# A nanobody against a NarL/FixJ response regulator

The starting design is a 119-residue nanobody that sits against a largely helical surface of its target, a NarL/FixJ family DNA-binding response regulator from Streptomycetaceae. All structures and binding outcomes here are computed predictions, not measurements.

Target sequence: MTDETTLTVHGERELAARTARLFGETRREFFCAANDLRTWYGFRGAPGRFGDAGAGEHGNEGAGLGAGEGLHARGEIVRRLRARVAGGVTVRKLYTPAVLADEQQRLHLFDVASAGGLVRVRAATLPQEAIVIDRRVMIVAGRHGARGRAFTITTAPALVEGVHALMRATWDAGVPFADYLAREDSGLDAQALAVLRALAAGLTDAAGARRVGMSVRTYRRRVAELMSVLEAGSRFQAGVNASRRGLTGA

Starting design: QLQLVESGGGLVQPGGSLRLSCEASGFTIQYRNMLWYRQAPGKQRELVAFILSSGGLIYADSVKGRFTISRDNAKNTVYLQMNSLRPEDTAIYYCVTYDRKGEQLEGYWGKGTPVTVSS

This is the structural model for those sequences.
């Protein structure tokens, strides 16, 4: 039974049209949660999204696919996100680690973060795949069926607030995507990162060496190597440079 | 202070090749993630290739198998070798690096080098 506050849609094309309009009307917060990008962006088959990044190939379907690209293409998604963030909207996107293993999803999330979106990854299965807009309207991803995947759109206040609270709790436990990128791609080993954290904590060389488990002489040598890696002439400059690269967690 | 200068763009026929260069000054590329973006006229800019500080390589699907990103740390230079060029590769190509700003990223962009692929 459908009432005027709740609507179910089927298939990614109808969903994309409705979410594009809702995203454009967002005033305060666009909060998205999914296991990976496929839930909302249709990687495996939605026209005009990230194309055929999945297993299947769809490039031979002809010119009709171009119309979808203008509305929901990867570049258009990031452009619209940048515009909304510049207008003061907070954009939050929460995913599982599945996005880290897929090169095309990592590239997209890098673009999202560079455009001012907030992206976090949570190690556990998400309790719900949903989009909540302005804590007022939500879209919940449902099960796949004969008519395609079902999505429920509702403004029912108790449901929207309940799902938002759940998403926010999951978000608070998540790790920023930028932290994953910095840690895995720094070129610094775990010992070097430990030395860096000891410096950032303001420890003396003796205390830092003890914390990391090395001699003071070795610790000082590693600090000198870090200064070179960070292109720094002072420990203060090293701290600034490391923070800019996301290596300190500060 | 931090500067990225692209070069090597130009006019080329479909199926041809170009090698773009990005010389960095004010920082050492060896310990940074370096990227190539492109922007075609009237289109949104898009990420093309990504070389991680660890040496890992990531490409957009539209260029995979045709483009190769590399770097020469001694010359402080990043390269984009573009083979089997197509008219849709026509764009201004930008060299990019970034710093972290909280949970967000802040990019530093070169001025760009134009590439035109036409018969």
């Amino acid at each position: 039974m459908t009432d005027e506050t709740t609507l179910t849609v089927h298939g990614e094309r109808e969903l994309a049209a409705r979410t594009a309009r809702l995203f454009g009307e967002t005033r305060r917060e666009f909060f998205c949660a999914a296991n990976d990008l496929r839930t909302w962006y249709g990687f495996r088959g939605a026209p005009g999204r990230f194309g055929d990044a999945g297993a299947g190939e769809h490039g031979n379907e002809g010119a009709g696919l171009g119309a979808g690209e203008g509305l929901h293409a990867r570049g258009e998604i990031v452009r619209r996100l940048r515009a909304r963030v510049a207008g003061g909207v907070t954009v939050r996107k929460l995913y599982t680690p599945a996005v880290l293993a897929d090169e095309q999803q990592r590239l997209h999330l890098f673009d999202v973060a560079s455009a001012g979106g907030l992206v976090r990854v949570r190690a556990a299965t998400l309790p719900q795949e949903a989009i909540v807009i302005d804590r007022r309207v939500m879209i919940v991803a449902g099960r796949h069926g004969a008519r395609g995947r079902a999505f429920t759109i509702t403004t029912a206040p108790a449901l929207v607030e309940g799902v938002h609270a759940l998403m926010r709790a999951t978000w608070d436990a998540g790790v920023p995507f930028a932290d994953y990128l910095a840690r895995e791609d720094s070129g610094l080993d775990a010992q070097a990162l430990a030395v860096l954290r000891a410096l950032a904590a303001g420890l003396t060389d003796a205390a830092g060496a003890r914390r990391v488990g090395m001699s003071v002489r070795t610790y000082r040598r590693r600090v000198a190597e870090l200064m070179s890696v960070l292109e720094a002439g002072s420990r203060f400059q090293a701290g600034v440079n490391a923070s800019r690269r996301g290596l300190t967690g500060a | 202070q931090l500067q990225l200068v692209e070069s090597g763009g130009g006019l080329v026929q479909p199926g041809g090749s170009l090698r773009l260069s990005c010389e960095a000054s004010g920082f050492t590329i060896q310990y940074r993630n370096m990227l190539w973006y492109r922007q075609a006229p009237g289109k949104q800019r898009e990420l093309v290739a990504f070389i991680l500080s660890s040496g890992g390589l990531i490409y957009a699907d539209s260029v995979k198998g045709r483009f190769t990103i590399s770097r020469d740390n001694a010359k402080n230079t990043v390269y984009l070798q573009m083979n089997s060029l197509r008219p849709e590769d026509t764009a201004i190509y930008y060299c990019v690096t970034y710093d972290r700003k909280g949970e967000q990223l802040e990019g530093y962009w070169g001025k760009g080098t134009p590439v035109t692929v036409s018969s």

Numbering is sequential along each chain and follows no antibody scheme. All three binder CDR loops meet target Phe110, while the framework reaches target Gln104, Leu107 and Asp111. Each variant is made from, and compared with, the running best, initially the starting design.

## CDR3 and the edge of CDR2

Binder Leu105 in CDR3 rests against target Phe110, Ala113 and Ser114. What impact does p.Leu105Val have on predicted binding strength?

Result: Predicted binding strength decreases, so Leu105 stays. The variant cannot be placed reliably on the target, leaving its contacts unknown. Valine may be too short to fill leucine's space.

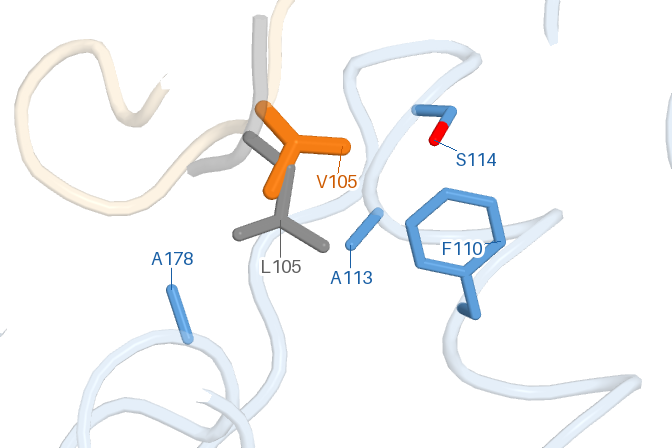
The p.Leu105Val site, with the old side chain gray, the new one orange, and target Phe110, Ala113, Ser114 and Ala178 blue. Only one of the repeated predictions is pictured each time, with dashes for its possible hydrogen bonds; only those that persist from model to model count as bonds in the text.

Binder Gly56 in CDR2 makes no consistent contact with the target. Is predicted binding worse or better with p.Gly56Arg?

Result: Better, and Arg56 joins the running best. It forms a salt bridge with target Glu103, which appears to outweigh any repulsion from nearby target Arg106.

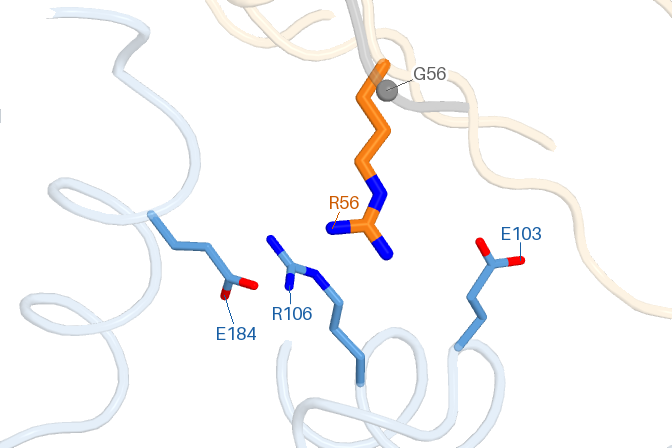
The p.Gly56Arg site with target Glu103, Arg106 and Glu184.

## Around target Phe110 and Arg120

Binder Leu35 in CDR1 lies against target Phe110. Does p.Leu35Ile leave modelled binding better or worse than that of the running best?

Result: Worse, so Leu35 stays. Isoleucine still touches Phe110, and the contacts do not explain the loss. Branching closer to the backbone may suit this space less well.

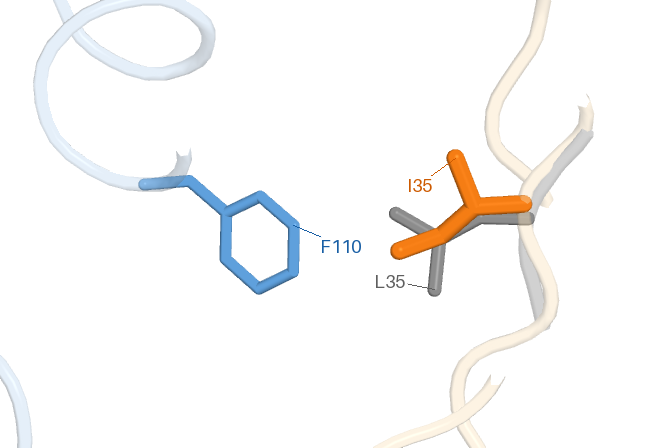
The p.Leu35Ile site with target Phe110.

Binder Glu103 in CDR3 forms a salt bridge with target Arg120 and touches target Pro176. Is p.Glu103Asp predicted to improve binding, or is it a liability?

Result: Neither; it is about neutral, and binder Glu103 stays. Aspartate keeps both contacts and also packs against target Leu118 and Arg120. The negative charge seems to serve at either length.

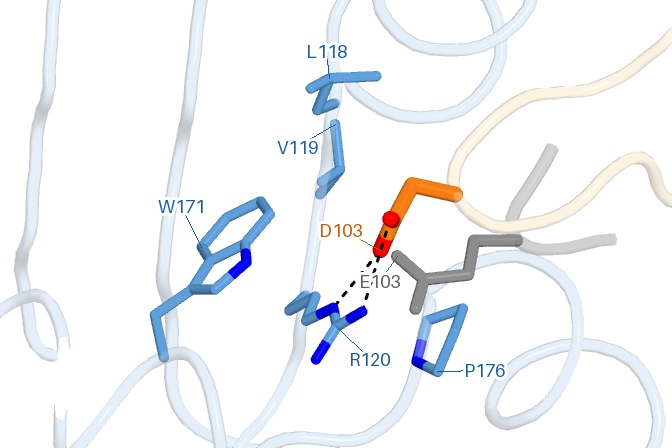
The binder's p.Glu103Asp site with target Leu118, Arg120 and Pro176.

Binder Tyr98 in CDR3 leans on target Phe110. True or false: relative to the running best, p.Tyr98Met is expected to favor binding?

Result: False; it is expected to disfavor binding, so Tyr98 stays. Methionine also reaches Phe110, so the contacts alone give no reason. A rigid aromatic ring may complement Phe110 better than a flexible chain does.

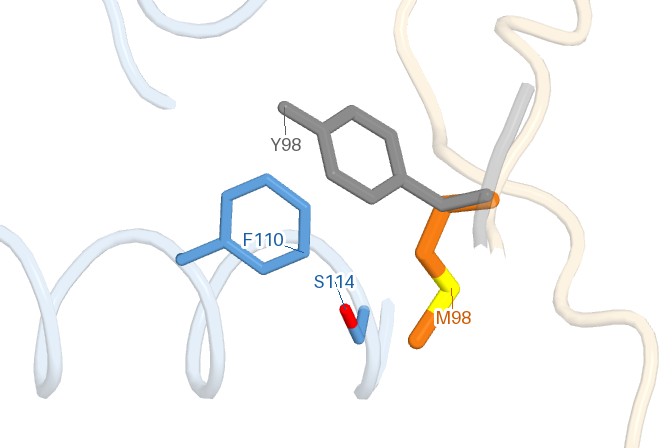
The p.Tyr98Met site with target Phe110 and Ser114.

In the running best, binder Leu105 touches target Phe110, Ala113, Ser114 and Ala178. How does p.Leu105Phe affect computed binding strength?

Result: Computed binding strength increases, and Phe105 is carried forward. The ring contacts target Phe110, Ala113, Ala178 and Leu181, while binder Arg100 gains contact with target Ala178. A larger hydrophobic side chain probably fills this nonpolar patch better, consistent with the loss on shrinking to valine.

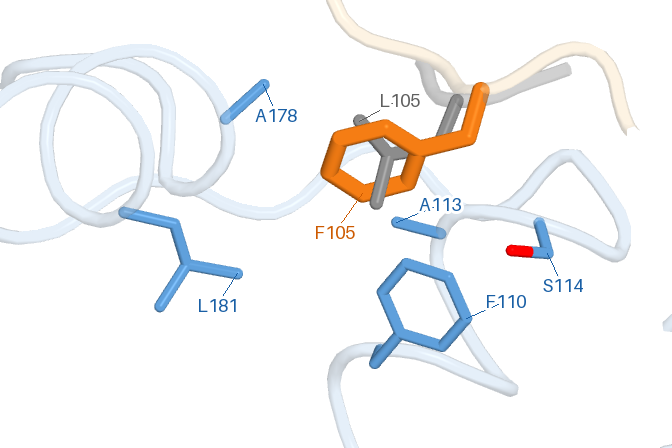
The p.Leu105Phe site with target Phe110, Ala113, Ser114, Ala178 and Leu181.

## CDR1 and the target's Gly116 loop

Binder Tyr31 in CDR1 packs against target Val229, and its backbone hydrogen-bonds to target Arg245. Is modelled binding worse or better with p.Tyr31Phe?

Result: Worse, so Tyr31 stays. Phenylalanine only grazes target Val229, Glu231 and Arg245, and binder Arg100 loses its packing against target Asp179. The hydroxyl may help seat the ring among these charged neighbors, although the original hydrogen bond comes from the backbone.

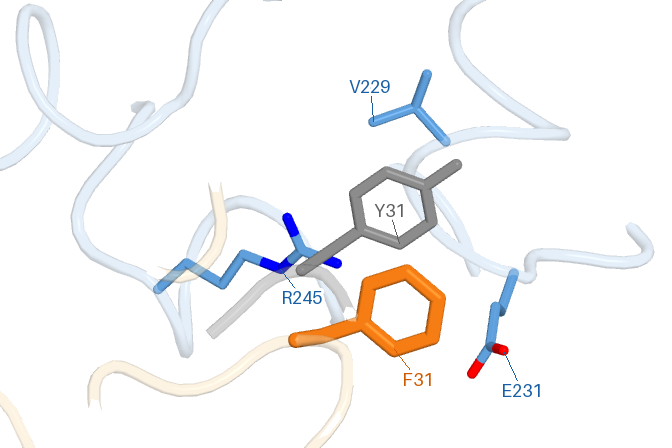
The p.Tyr31Phe site with target Val229, Glu231 and Arg245.

Binder Gln104 in CDR3 touches target Gly116 and hydrogen-bonds to its backbone. Does p.Gln104Arg leave predicted binding better or worse than that of the running best?

Result: Neither; predicted binding looks about equal, and binder Gln104 stays. Arginine keeps both interactions and touches target Leu118, while a backbone hydrogen bond between binder Ser54 and target Asp185 disappears. Preserving the bond to Gly116 may be why the mutation is tolerated.

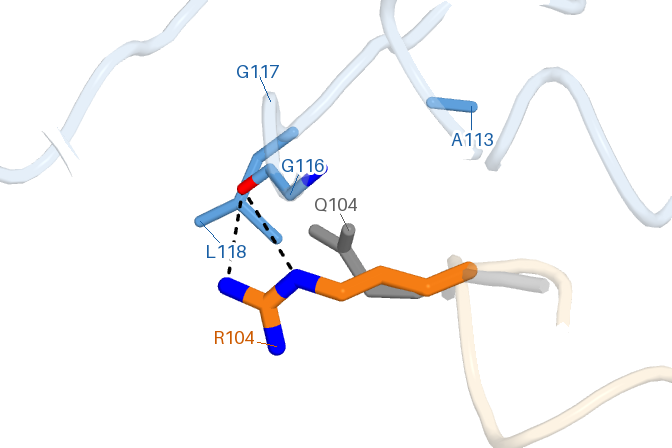
The binder's p.Gln104Arg site with target Ala113, Gly116, Gly117 and Leu118.

Binder Asn33 in CDR1 only brushes target Asp185. Is p.Asn33Arg expected to improve binding, or is it a liability?

Result: It is a large predicted liability and is not kept. Arginine forms a salt bridge with Asp185 and presses against target Phe110 and Leu181. However, binder Tyr31 loses its hydrogen bond to target Arg245, and binder Tyr37 and Leu47 lose packing against target Asp111 and Phe110, respectively. The long side chain probably crowds the interface, costing more than the charge pair earns.

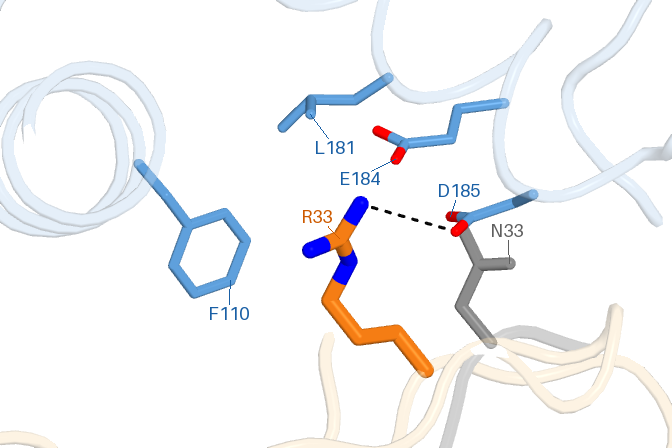
The p.Asn33Arg site with target Phe110, Leu181, Glu184 and Asp185.

Binder Asn33 thus remains in marginal contact with target Asp185. True or false: relative to the running best, p.Asn33Ser is predicted to favor binding?

Result: True, and Ser33 enters the running best. Serine hydrogen-bonds to Asp185, as the backbone of binder Ser53 now does too. Binder Leu52 gains contact with target Glu184, and binder Tyr31 meets target Glu231 while losing its bond to target Arg245. A small polar residue seems to let the neighboring loops settle against the target.

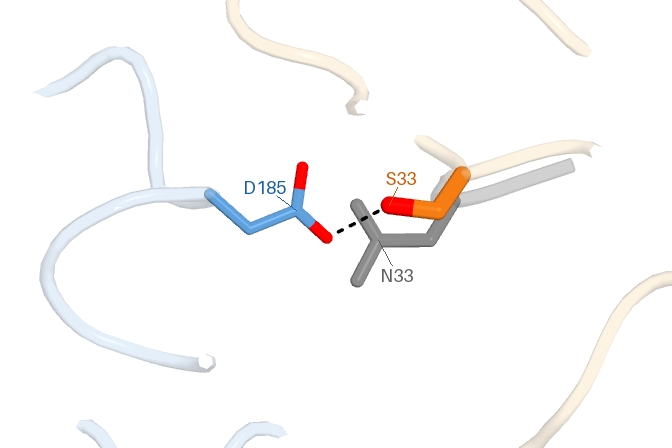
The p.Asn33Ser site with target Asp185.

## The hydrophobic center and its borders

Binder Tyr98 still rests on target Phe110. What is the impact of p.Tyr98Ser on predicted binding strength?

Result: Predicted binding strength decreases sharply, so Tyr98 stays. No dependable bound arrangement emerges. Serine presumably gives up packing surface that methionine partly preserves.

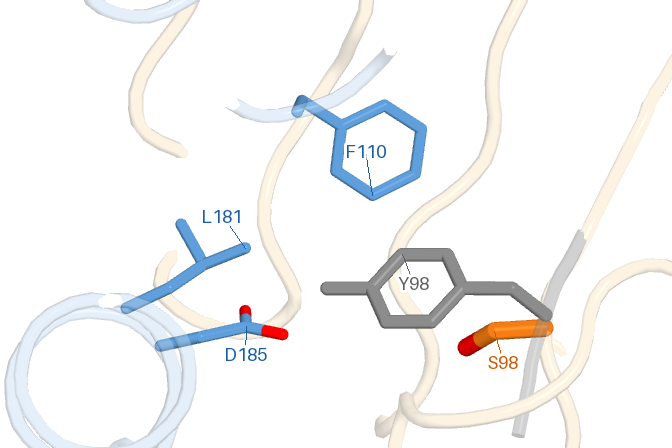
The p.Tyr98Ser variant laid onto the earlier design's pose, with target Phe110, Leu181 and Asp185.

Binder Phe105 now nestles among target Phe110, Ala113, Ser114, Phe177, Ala178 and Leu181. Is computed binding worse or better with p.Phe105Thr?

Result: Far worse, so Phe105 stays. The variant's position on the target is too uncertain to assign contacts. Small, polar threonine likely leaves the patch unfilled, matching the trend from valine through leucine to phenylalanine.

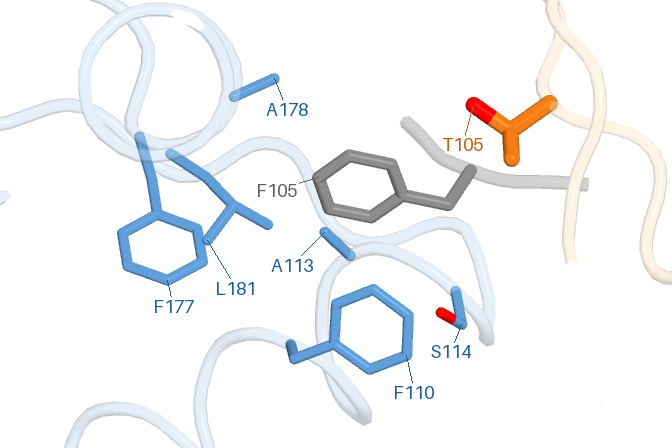
The p.Phe105Thr variant laid onto the earlier design's pose, with target Phe110, Ala113, Phe177, Ala178 and Leu181.

Binder Ile58 in CDR2 lies against target Glu103 and Leu107. Does p.Ile58Asn leave expected binding better or worse than that of the running best?

Result: Far worse, so Ile58 stays. Asparagine touches target Glu103 but no longer Leu107, and binder Arg56 loses its salt bridge to that glutamate. Binder Leu47 and Arg100 also lose packing against target Phe110 and Asp179, respectively. Hydrophobic contact with Leu107 may steady the wider interface.

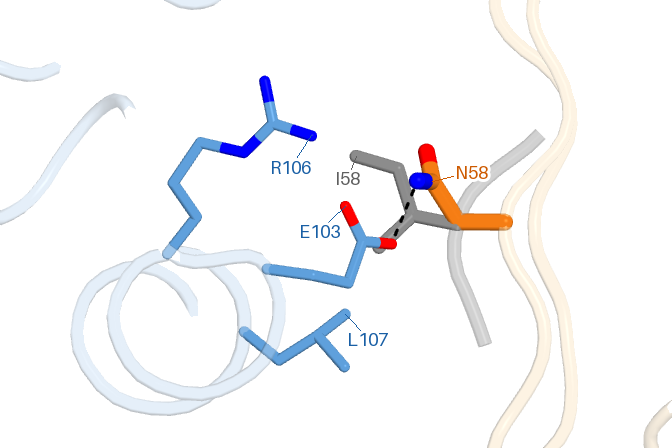
The p.Ile58Asn site with target Glu103, Arg106 and Leu107.

Binder Gln104 touches target Gly116 and Leu118 and still hydrogen-bonds to the Gly116 backbone. Does p.Gln104Lys improve modelled binding, or is it a liability?

Result: It is a predicted liability, so binder Gln104 stays. Lysine keeps the packing but loses the hydrogen bond, and binder Phe105 loses contact with target Phe177. Since arginine is tolerated here, the missing bond is a likelier cause than the positive charge.

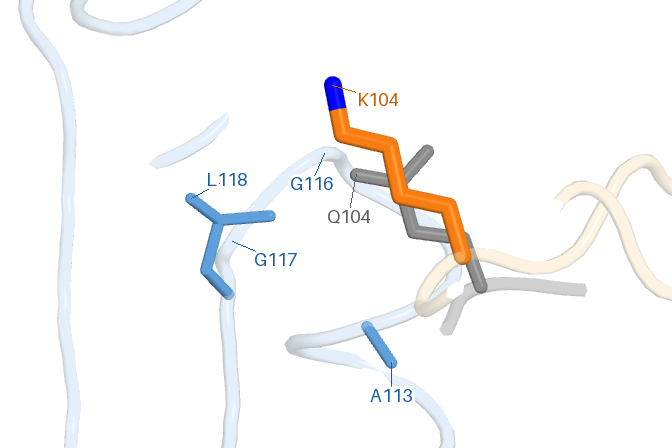
The binder's p.Gln104Lys site with target Ala113, Gly116, Gly117 and Leu118.

## The whole interface

The overall best design carries p.Gly56Arg, p.Leu105Phe and p.Asn33Ser, and is predicted to bind far better than the start.

Final design: QLQLVESGGGLVQPGGSLRLSCEASGFTIQYRSMLWYRQAPGKQRELVAFILSSGRLIYADSVKGRFTISRDNAKNTVYLQMNSLRPEDTAIYYCVTYDRKGEQFEGYWGKGTPVTVSS

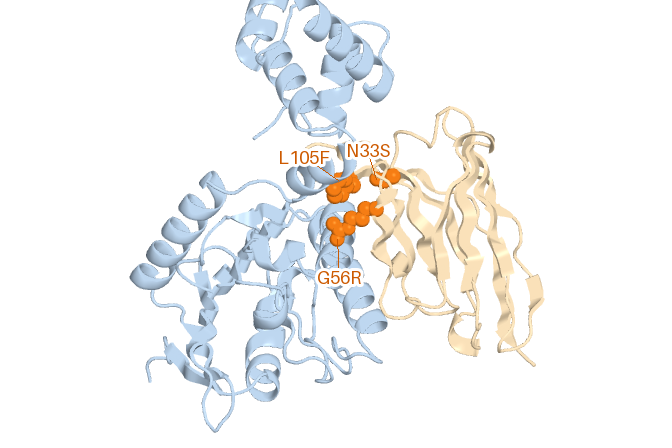
The final complex, with the target pale blue, the binder pale orange and the side chains that differ from the start as orange spheres.

The predictions favor a hydrophobic center over target Leu107, Phe110 and Leu181, built from aromatic rings at binder positions 98 and 105, leucine at 35 and isoleucine at 58. Around it, they favor tyrosine at binder position 31, a small hydrogen-bonding residue at 33 for target Asp185, and arginine at 56 for target Glu103. Either acidic residue suits binder position 103, opposite target Arg120, while binder position 104 does best with a side chain that hydrogen-bonds to the backbone of target Gly116.

They disfavor small or more polar replacements in the center, lysine at binder position 104, and arginine's bulk at 33, even though it brings a salt bridge.